Researcher: The target is a DUF86 domain-containing protein from Candidatus Moranbacteria: MRKMEKNDDLYIGHILEAIGKIEGYLGQTSRDDFFRNNLLIDGVARELGIIGEATNCLSQSFKEEHTKIPYRPMIAMRNYLIHEYFGVDDEVVWKTCKEDLPKLKVTLSIFRSEG

The starting nanobody, numbered sequentially along its chain, is: DVQLVESGGGLVQPGGSLRLSCAYSGSIYLIDSMDWYRQAPGKERELVAGIRRGLTGYADSTNYADSVKGRFTISRDSAKNTVYLQMNSLKPEDTAVYYCNAVTARFMSSSNYWGQGTQVTVSS

Co-folded model of the target and the binder:
């Protein structure tokens, strides 16, 4: 019986840790203050990239068994942040963090090890 | 928002060919899939062909309605932000308005966008 490979648990942990860092970075930051703060944007973008990379490392069997996790958008975010020729749309980054990450955190909580 | 503009429709004889184009623009980081639908008078809109973006170095995947397999080919040119439908060996039953559809995605949400359609008429 294979619900999660050993390495998959580590990568889920990395994703959850990155979400937590983003939450800490943003704190009570307003949208307008976020758009004015290039250091904050860059720090958030780095953590979103880590989420994408860890997602890409999840095993194929994990991805096939757990279809509610949005693997394609998560992986695509890293590619977007690294390779976008005309720059990143900060509104996309903001909405991802404020609207999507809280829901993703809930979705991923079922794989959490207490520690 | 995403905007879609179809072109390339027209009148063609049975056995002829047409290439439809769907140009997309707007604020996007991921178009997850693009599809062509068609609607003949008095009928429901039906899927004709779809292309789903390949990520992480994988090729795009495509799918086709049984009625068009072997005759139609969907393809994507990301540099031009355009999806094509090459339609060969056209038959009168291919007569319809053809619509481009895009599904965009963020992590926990998706949106559907439609073009205004382009008429394809196959008759002698």
């Amino acid at each position: 019986m294979r619900k999660m490979e050993k390495n998959d648990d580590l990568y889920i942990g990395h994703i959850l840790e990155a979400i937590g860092k983003i939450e800490g970075y943003l704190g009570q930051t307003s949208r307008d203050d976020f758009f004015r703060n290039n250091l904050l944007i860059d720090g958030v973008a780095r953590e979103l990239g880590i989420i994408g990379e860890a997602t890409n490392c999840l095993s194929q069997s994990f991805k096939e068994e757990h279809t509610k996790i949005p693997y394609r958008p998560m992986i695509a975010m890293r590619n977007y942040l690294i390779h976008e020729y005309f720059g990143v749309d900060d509104e996309v980054v903001w909405k991802t963090c404020k609207e999507d990450l809280p829901k993703l955190k809930v979705t991923l909580s079922i794989f959490r090890s207490e520690g | 928002d995403v905007q879609l503009v179809e072109s390339g429709g027209g009148l063609v004889q049975p056995g002829g060919s047409l290439r439809l184009s769907c140009a997309y623009s707007g604020s996007i980081y991921l178009i997850d899939s693009m599809d062509w639908y068609r609607q003949a008078p008095g009928k429901e809109r039906e899927l004709v062909a779809g292309i789903r973006r390949g990520l992480t170095g994988y090729a795009d995947s495509t799918n086709y309605a049984d009625s068009v397999k072997g005759r139609f080919t969907i393809s994507r040119d990301s540099a031009k932000n355009t999806v094509y439908l090459q339609m060969n060996s056209l038959k009168p039953e291919d007569t319809a308005v053809y619509y481009c559809n895009a599904v965009t995605a963020r992590f926990m949400s998706s949106s559907n966008y439609w073009g205004q359609g382009t008429q394809v008429t196959v008759s002698s």

Modeller: Every structure here, and every rise, fall or lack of change in binding, is computed rather than measured.

Researcher: What happens when the nanobody carries p.Thr56Ser in CDR2 and p.Met108Asn in CDR3?

Modeller: Computed binding goes down, and the mutant has no reliable pose. Thr56 only grazes the target, whereas Met108 packs against target Pro70, Asp100, Lys103 and Leu104. A short, polar asparagine may cover that patch poorly, though the substitutions aren't separated. The starting design remains the reference.

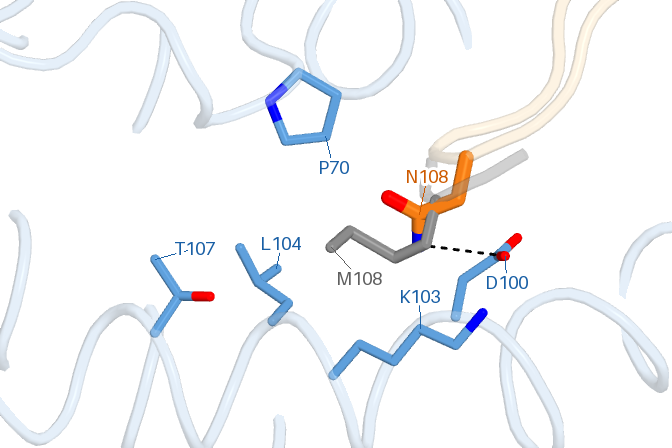
Substitution p.Met108Asn near target Pro70, Asp100, Lys103 and Leu104, with the old side chain gray, the new one orange and target residues blue. These views use one predicted model apiece and draw its polar contacts as dashes; some don't hold up in repeat predictions, and the text doesn't count them.

Researcher: What about p.Leu55Tyr, in CDR2?

Modeller: Predicted binding is reduced. Leu55 rests on target Arg72, but the tyrosine lies against target Ile75 and Ala76 instead. Binder Met108 also loses its backbone hydrogen bond to target Asp100. The new packing apparently doesn't repay those losses, so the reference stays.

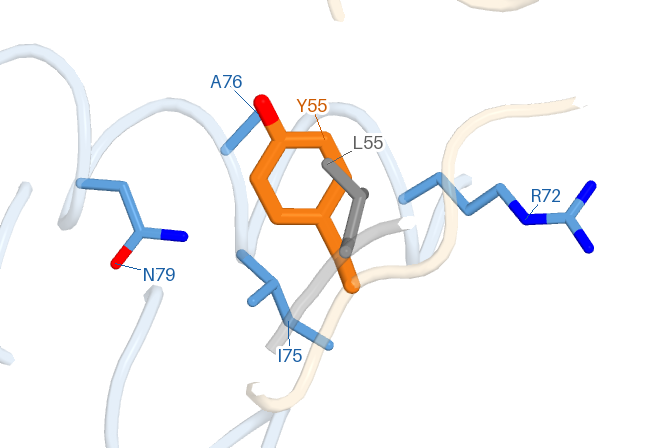
Substitution p.Leu55Tyr with target Arg72, Ile75, Ala76 and Asn79.

Researcher: And p.Tyr29Arg with p.Leu30His, in CDR1?

Modeller: Computed binding falls sharply, with no dependable placement on the target. In the reference, both residues pack on target Pro73 and Ala76. Tyr29 also reaches Met77, Tyr80 and Val92 and hydrogen-bonds to the Pro73 backbone. Charged or polar replacements probably suit this largely hydrophobic surface badly. Neither is kept.

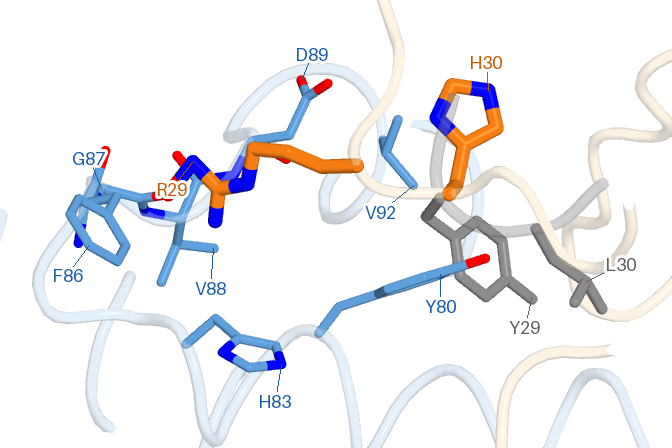
Substitutions p.Tyr29Arg and p.Leu30His with target Tyr80, His83, Asp89 and Val92.

Researcher: How does p.Phe107Tyr with p.Met108Tyr fare, in CDR3?

Modeller: Predicted binding is improved, and this mutant becomes the reference. Tyr107 keeps the phenylalanine's contacts with target Pro73, Met74, Met77, Thr96, Asp100, Leu101 and Leu104, and adds Pro70. Tyr108 covers the methionine's patch, without the backbone hydrogen bond. Tyrosine's ring and hydroxyl plausibly suit a hydrophobic surface edged with charges, but neither substitution can be credited alone.

CDR1 shifts too. Tyr29 trades target Ala76 and Met77 for His83 and Glu84, Leu30 gains target Tyr80, and Ser27 loses a hydrogen bond to target Asp89.

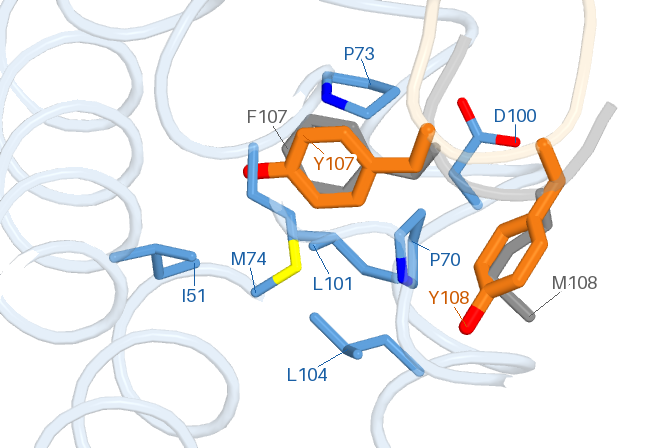
Substitutions p.Phe107Tyr and p.Met108Tyr with target Pro70, Pro73, Met74, Asp100 and Leu104.

Researcher: What does p.Ser27His with p.Tyr108Lys do?

Modeller: Computed binding drops steeply, and the pose is uncertain. Ser27 only brushes target Tyr80 and Glu84, so it has little to lose. Lysine at 108 removes the ring from target Pro70 and Leu104 and could bring a positive charge close to target Lys103. That makes it the likelier cause, though this pair can't establish it. The reference stands.

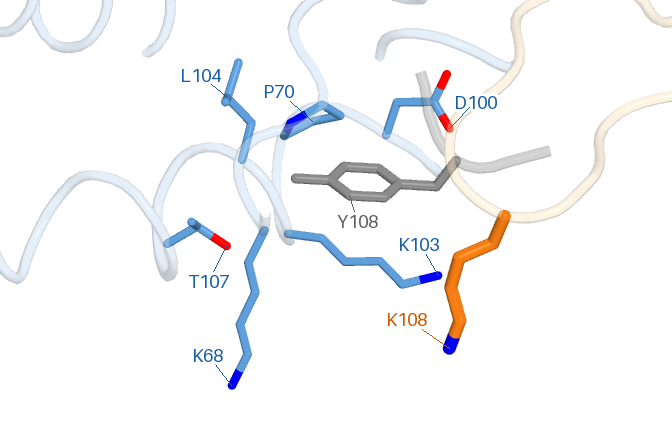
Substitution p.Tyr108Lys with target Pro70, Asp100, Lys103 and Leu104.

Researcher: And p.Leu55Ile together with p.Tyr108Gln?

Modeller: Predicted binding is greatly reduced, and no trustworthy complex emerges. Leu55 here lies on target Arg72 and Ile75, where isoleucine's different branching might alter the fit. Glutamine at 108 offers less nonpolar surface to target Pro70 and Leu104. Either could contribute, and both are dropped.

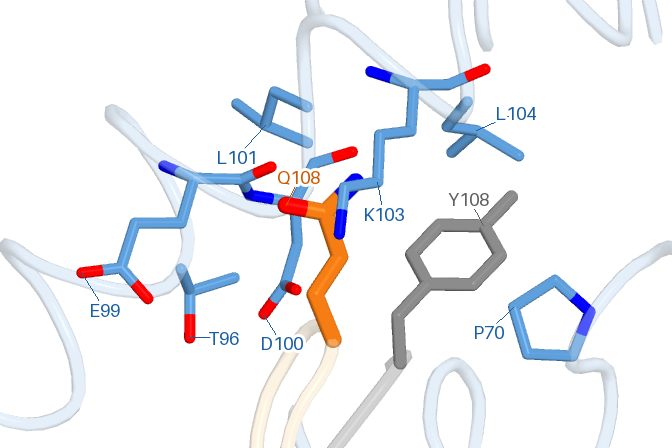
Substitution p.Tyr108Gln, laid onto the reference pose, with target Pro70, Asp100, Lys103 and Leu104.

Researcher: What comes of p.Leu30Phe with p.Arg52Ala?

Modeller: Computed binding goes down a long way, leaving the arrangement unresolved. Leu30 sits against target Tyr80 and Val92, where a rigid ring may not fit. Binder Arg52, in CDR2, packs on target Arg72 despite their like charges, so alanine would remove packing along with any repulsion. The reference is retained.

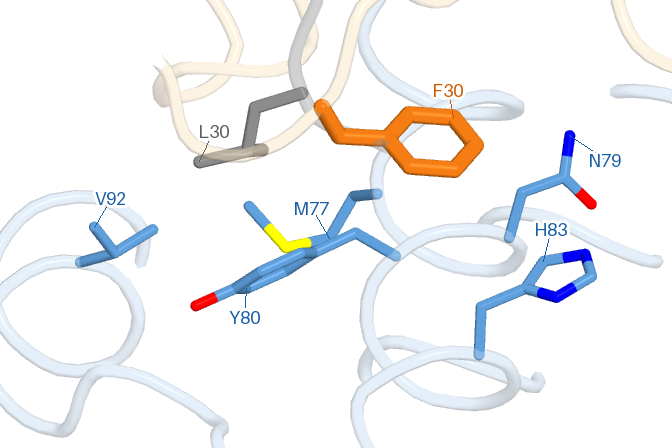
Substitution p.Leu30Phe with target Met77, Tyr80, His83 and Val92.

Researcher: What about p.Ser27His by itself?

Modeller: Predicted binding is essentially unchanged. Histidine packs on target Asp89, where serine makes only glancing contacts with Tyr80 and Glu84, but this brings no clear benefit and isn't adopted. Its tolerance here points to Lys108 as the main problem in the earlier pair.

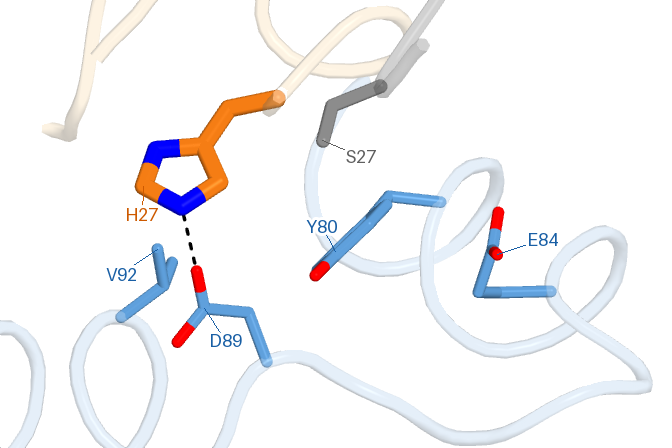
Substitution p.Ser27His with target Tyr80, Glu84, Asp89 and Val92.

Researcher: And p.Tyr58Lys, in CDR2, with p.Tyr108Leu?

Modeller: Computed binding stays about level. Neither residue at 58 touches the target consistently. Leu108 keeps target Pro70, Asp100 and Lys103 but not Leu104. Nearby, binder Arg106 gains target Thr96 and binder Tyr107 loses Pro70. Leucine seems adequate in this combination, but the reference doesn't change.

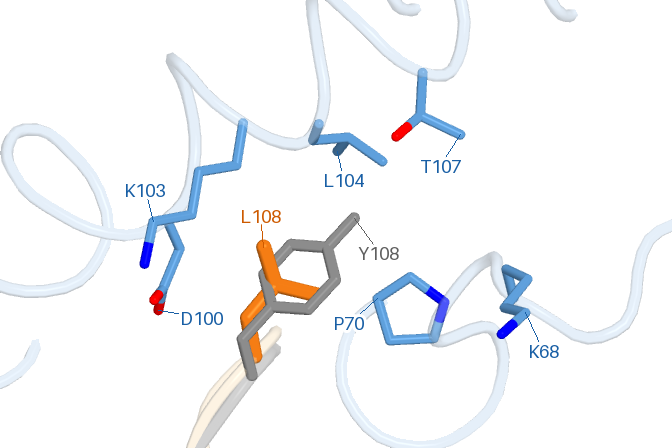
Substitution p.Tyr108Leu with target Pro70, Asp100, Lys103 and Leu104.

Researcher: What is the effect of p.Arg106Val, in CDR3?

Modeller: Computed binding goes up, making this the new reference. Arg106 forms salt bridges with target Glu99 and Asp100, hydrogen-bonds to the Lys95 backbone and packs on Lys95 and Val92. Valine retains only Val92, and binder Tyr107 loses target Pro70 and Pro73. The contacts don't explain the gain. Possibly the salt bridges fail to repay the cost of immobilizing arginine and stripping away its water.

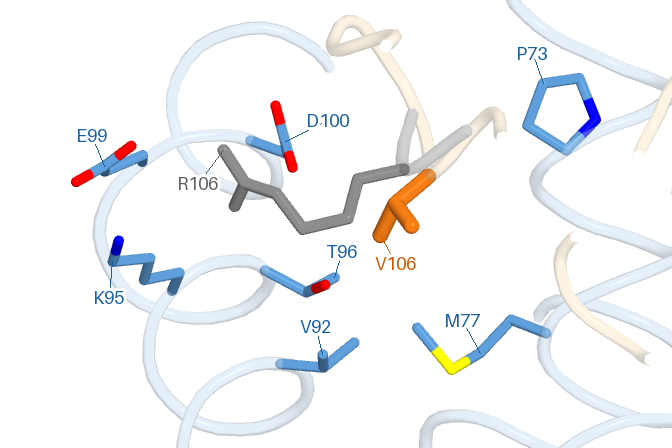
Substitution p.Arg106Val with target Val92, Lys95, Glu99 and Asp100.

Researcher: How about p.Leu30Gln with p.Tyr108His?

Modeller: Predicted binding is severely reduced, with no credible pose. Leu30 packs on target Tyr80 and Val92, and Tyr108 on the patch around Pro70 and Leu104. Both replacements are more polar, which may weaken both ends of the interface, though their shares are unknown. The reference holds.

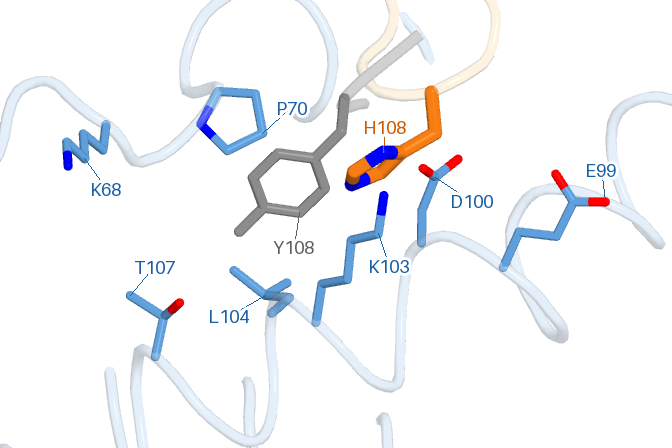
Substitution p.Tyr108His, laid onto the reference pose, with target Pro70, Asp100, Lys103 and Leu104.

Researcher: And p.Leu55Asp with p.Ala105Lys, in CDR2 and CDR3?

Modeller: Predicted binding is improved, and both carry forward in the reference. Asp55 turns simple packing on target Arg72 into a salt bridge, while Lys105 touches target Pro73 as alanine does. In CDR1, Ile28 and Tyr29 gain backbone hydrogen bonds to target Glu84. Charge pairing is an appealing explanation, but the aspartate's contribution isn't isolated.

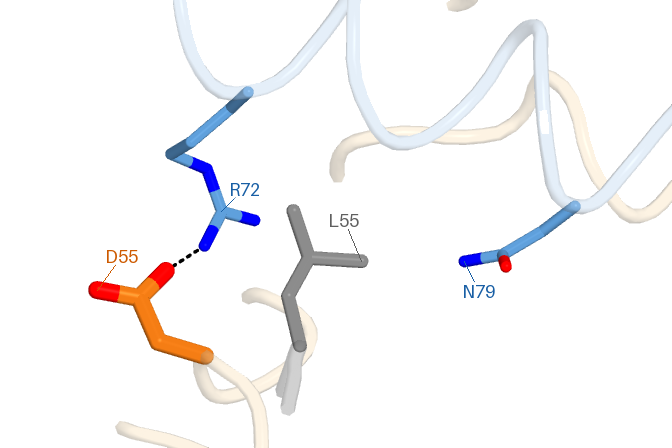
Substitution p.Leu55Asp with target Arg72 and Asn79.

Researcher: What does p.Ser27Asn with p.Arg52Trp give?

Modeller: Computed binding goes down. Asn27, like serine, hardly meets the target. Trp52 only skims target Arg72, where arginine packs against it, and binder Ile28 and Tyr29 lose their backbone hydrogen bonds to target Glu84. Those losses may outweigh any relief of charge repulsion. Neither substitution is kept.

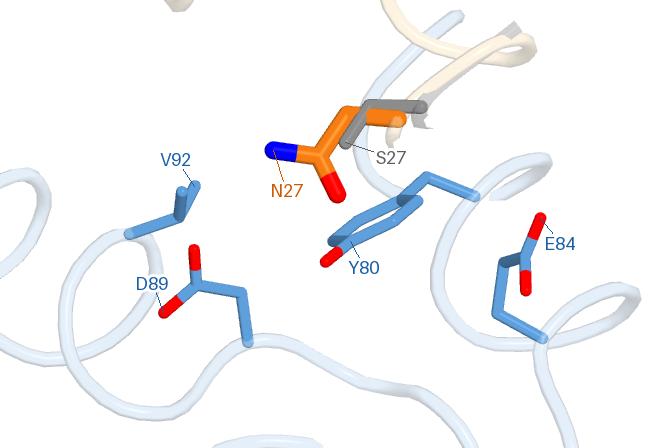
Substitution p.Ser27Asn with target Tyr80, Glu84, Asp89 and Val92.

Researcher: And p.Leu30Tyr alone?

Modeller: Predicted binding is reduced. Leu30 rests on target Tyr80, whereas tyrosine lies on Arg72, Pro73 and Ala76. Binder Ile28 loses its hydrogen bond to target Glu84, and binder Tyr29 comes off target Asn79 and His83. The larger side chain seems to unsettle its CDR1 neighbours, so leucine stays.

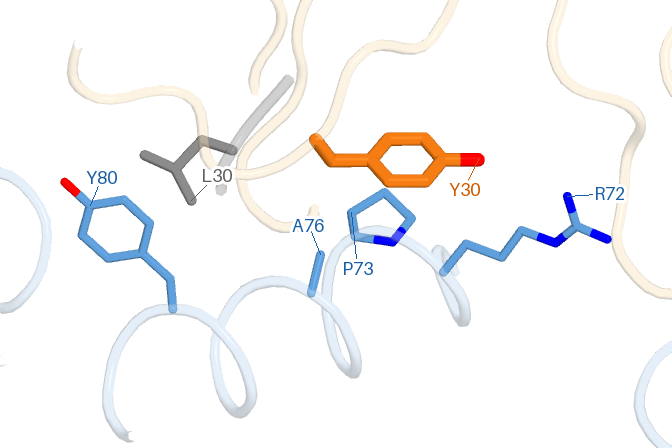
Substitution p.Leu30Tyr with target Arg72, Pro73, Ala76 and Tyr80.

Researcher: What about p.Lys105Arg with p.Tyr107Phe?

Modeller: Computed binding declines, although the contacts hardly change. Arg105 still touches target Pro73, and Phe107 keeps all the tyrosine's partners while adding target Ile51. The missing hydroxyl or the bulkier charged group could matter, but the contacts don't tell us which. The reference stays.

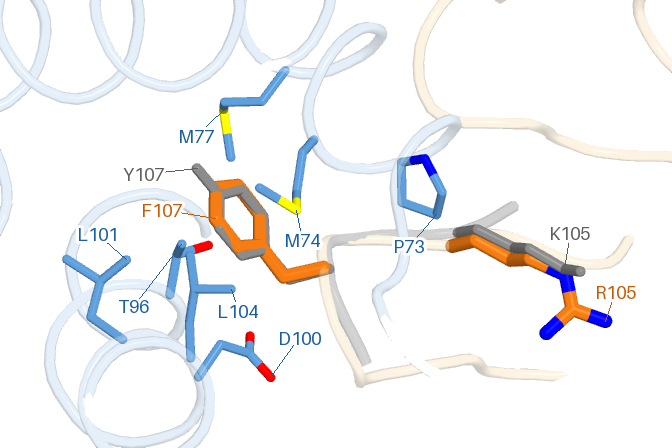
Substitutions p.Tyr107Phe and p.Lys105Arg with target Pro73, Met74, Met77, Asp100 and Leu104.

Researcher: And p.Tyr29His with p.Arg52Trp?

Modeller: Predicted binding is much reduced, and the nanobody can't be placed with confidence. Tyr29 packs on target Asn79, Tyr80, His83 and Glu84, while Arg52 lies on target Arg72. The other Trp52 mutant loses less, hinting that histidine's smaller, more polar ring adds to the damage. Neither is adopted.

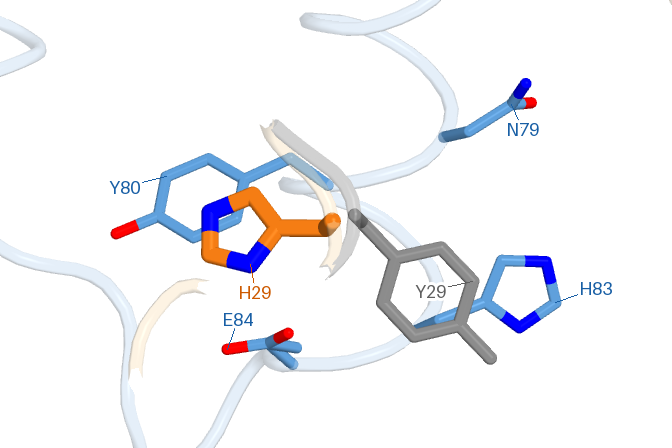
Substitution p.Tyr29His, laid onto the reference pose, with target Asn79, Tyr80, His83 and Glu84.

Researcher: What does p.Tyr108Leu do by itself?

Modeller: Computed binding goes down sharply. Leucine again keeps target Pro70, Asp100 and Lys103 and misses Leu104. Binder Tyr107 gains target Ile51, and binder Ser109 hydrogen-bonds to target Asp100. The same Leu104 contact disappears in the neutral mutant with p.Tyr58Lys, so that loss alone can't explain this drop. Tolerance of leucine apparently depends on the rest of the nanobody. Tyr108 stays.

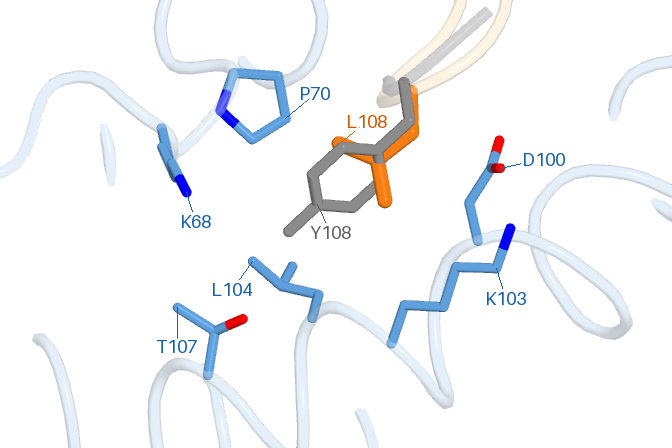
Substitution p.Tyr108Leu with target Pro70, Asp100, Lys103 and Leu104.

Researcher: Which design is best overall?

Modeller: The one carrying p.Leu55Asp, p.Ala105Lys, p.Arg106Val, p.Phe107Tyr and p.Met108Tyr. Its predicted binding is greatly improved over the start, and its interface is modelled with confidence. Its sequence is: DVQLVESGGGLVQPGGSLRLSCAYSGSIYLIDSMDWYRQAPGKERELVAGIRRGDTGYADSTNYADSVKGRFTISRDSAKNTVYLQMNSLKPEDTAVYYCNAVTKVYYSSSNYWGQGTQVTVSS

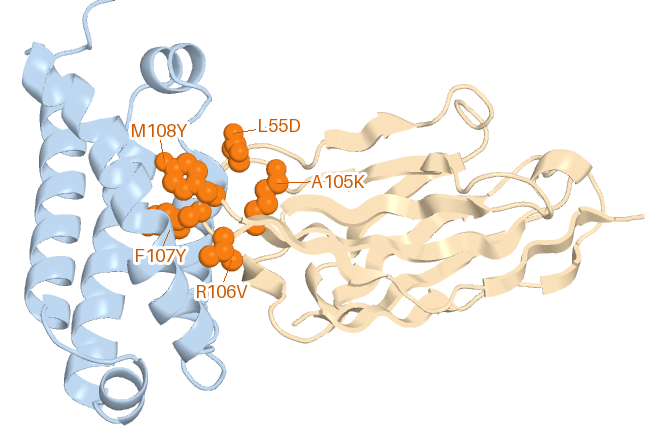
The whole final complex, with the target pale blue, the nanobody pale orange and side chains that differ from the start as orange spheres.

Researcher: What does this target want from a binder?

Modeller: The predictions favor aromatic CDR3 residues against the target's helices: Tyr107 among Met74, Met77, Thr96, Leu101 and Leu104, and Tyr108 across Pro70, Asp100, Lys103 and Leu104. At binder position 106, compact valine on target Val92 is preferred to salt-bridging arginine.

Around target Arg72, the best model has salt bridges from binder Asp32 and Asp55, a backbone hydrogen bond from Arg53 and packing from Arg52. Binder Lys105 rests on target Pro73. In CDR1, the predictions favor Tyr29 and Leu30 against target Tyr80, with the backbone of binder residues 28 and 29 bonded to target Glu84.

They argue against tyrosine at binder positions 30 and 55, and against leucine at 108 in the final design. Less certainly, since the evidence comes from paired substitutions, they disfavor smaller polar or charged residues at 108, polar replacements at 29 and 30, and removing Arg52. Extra contacts alone are no guarantee of better computed binding.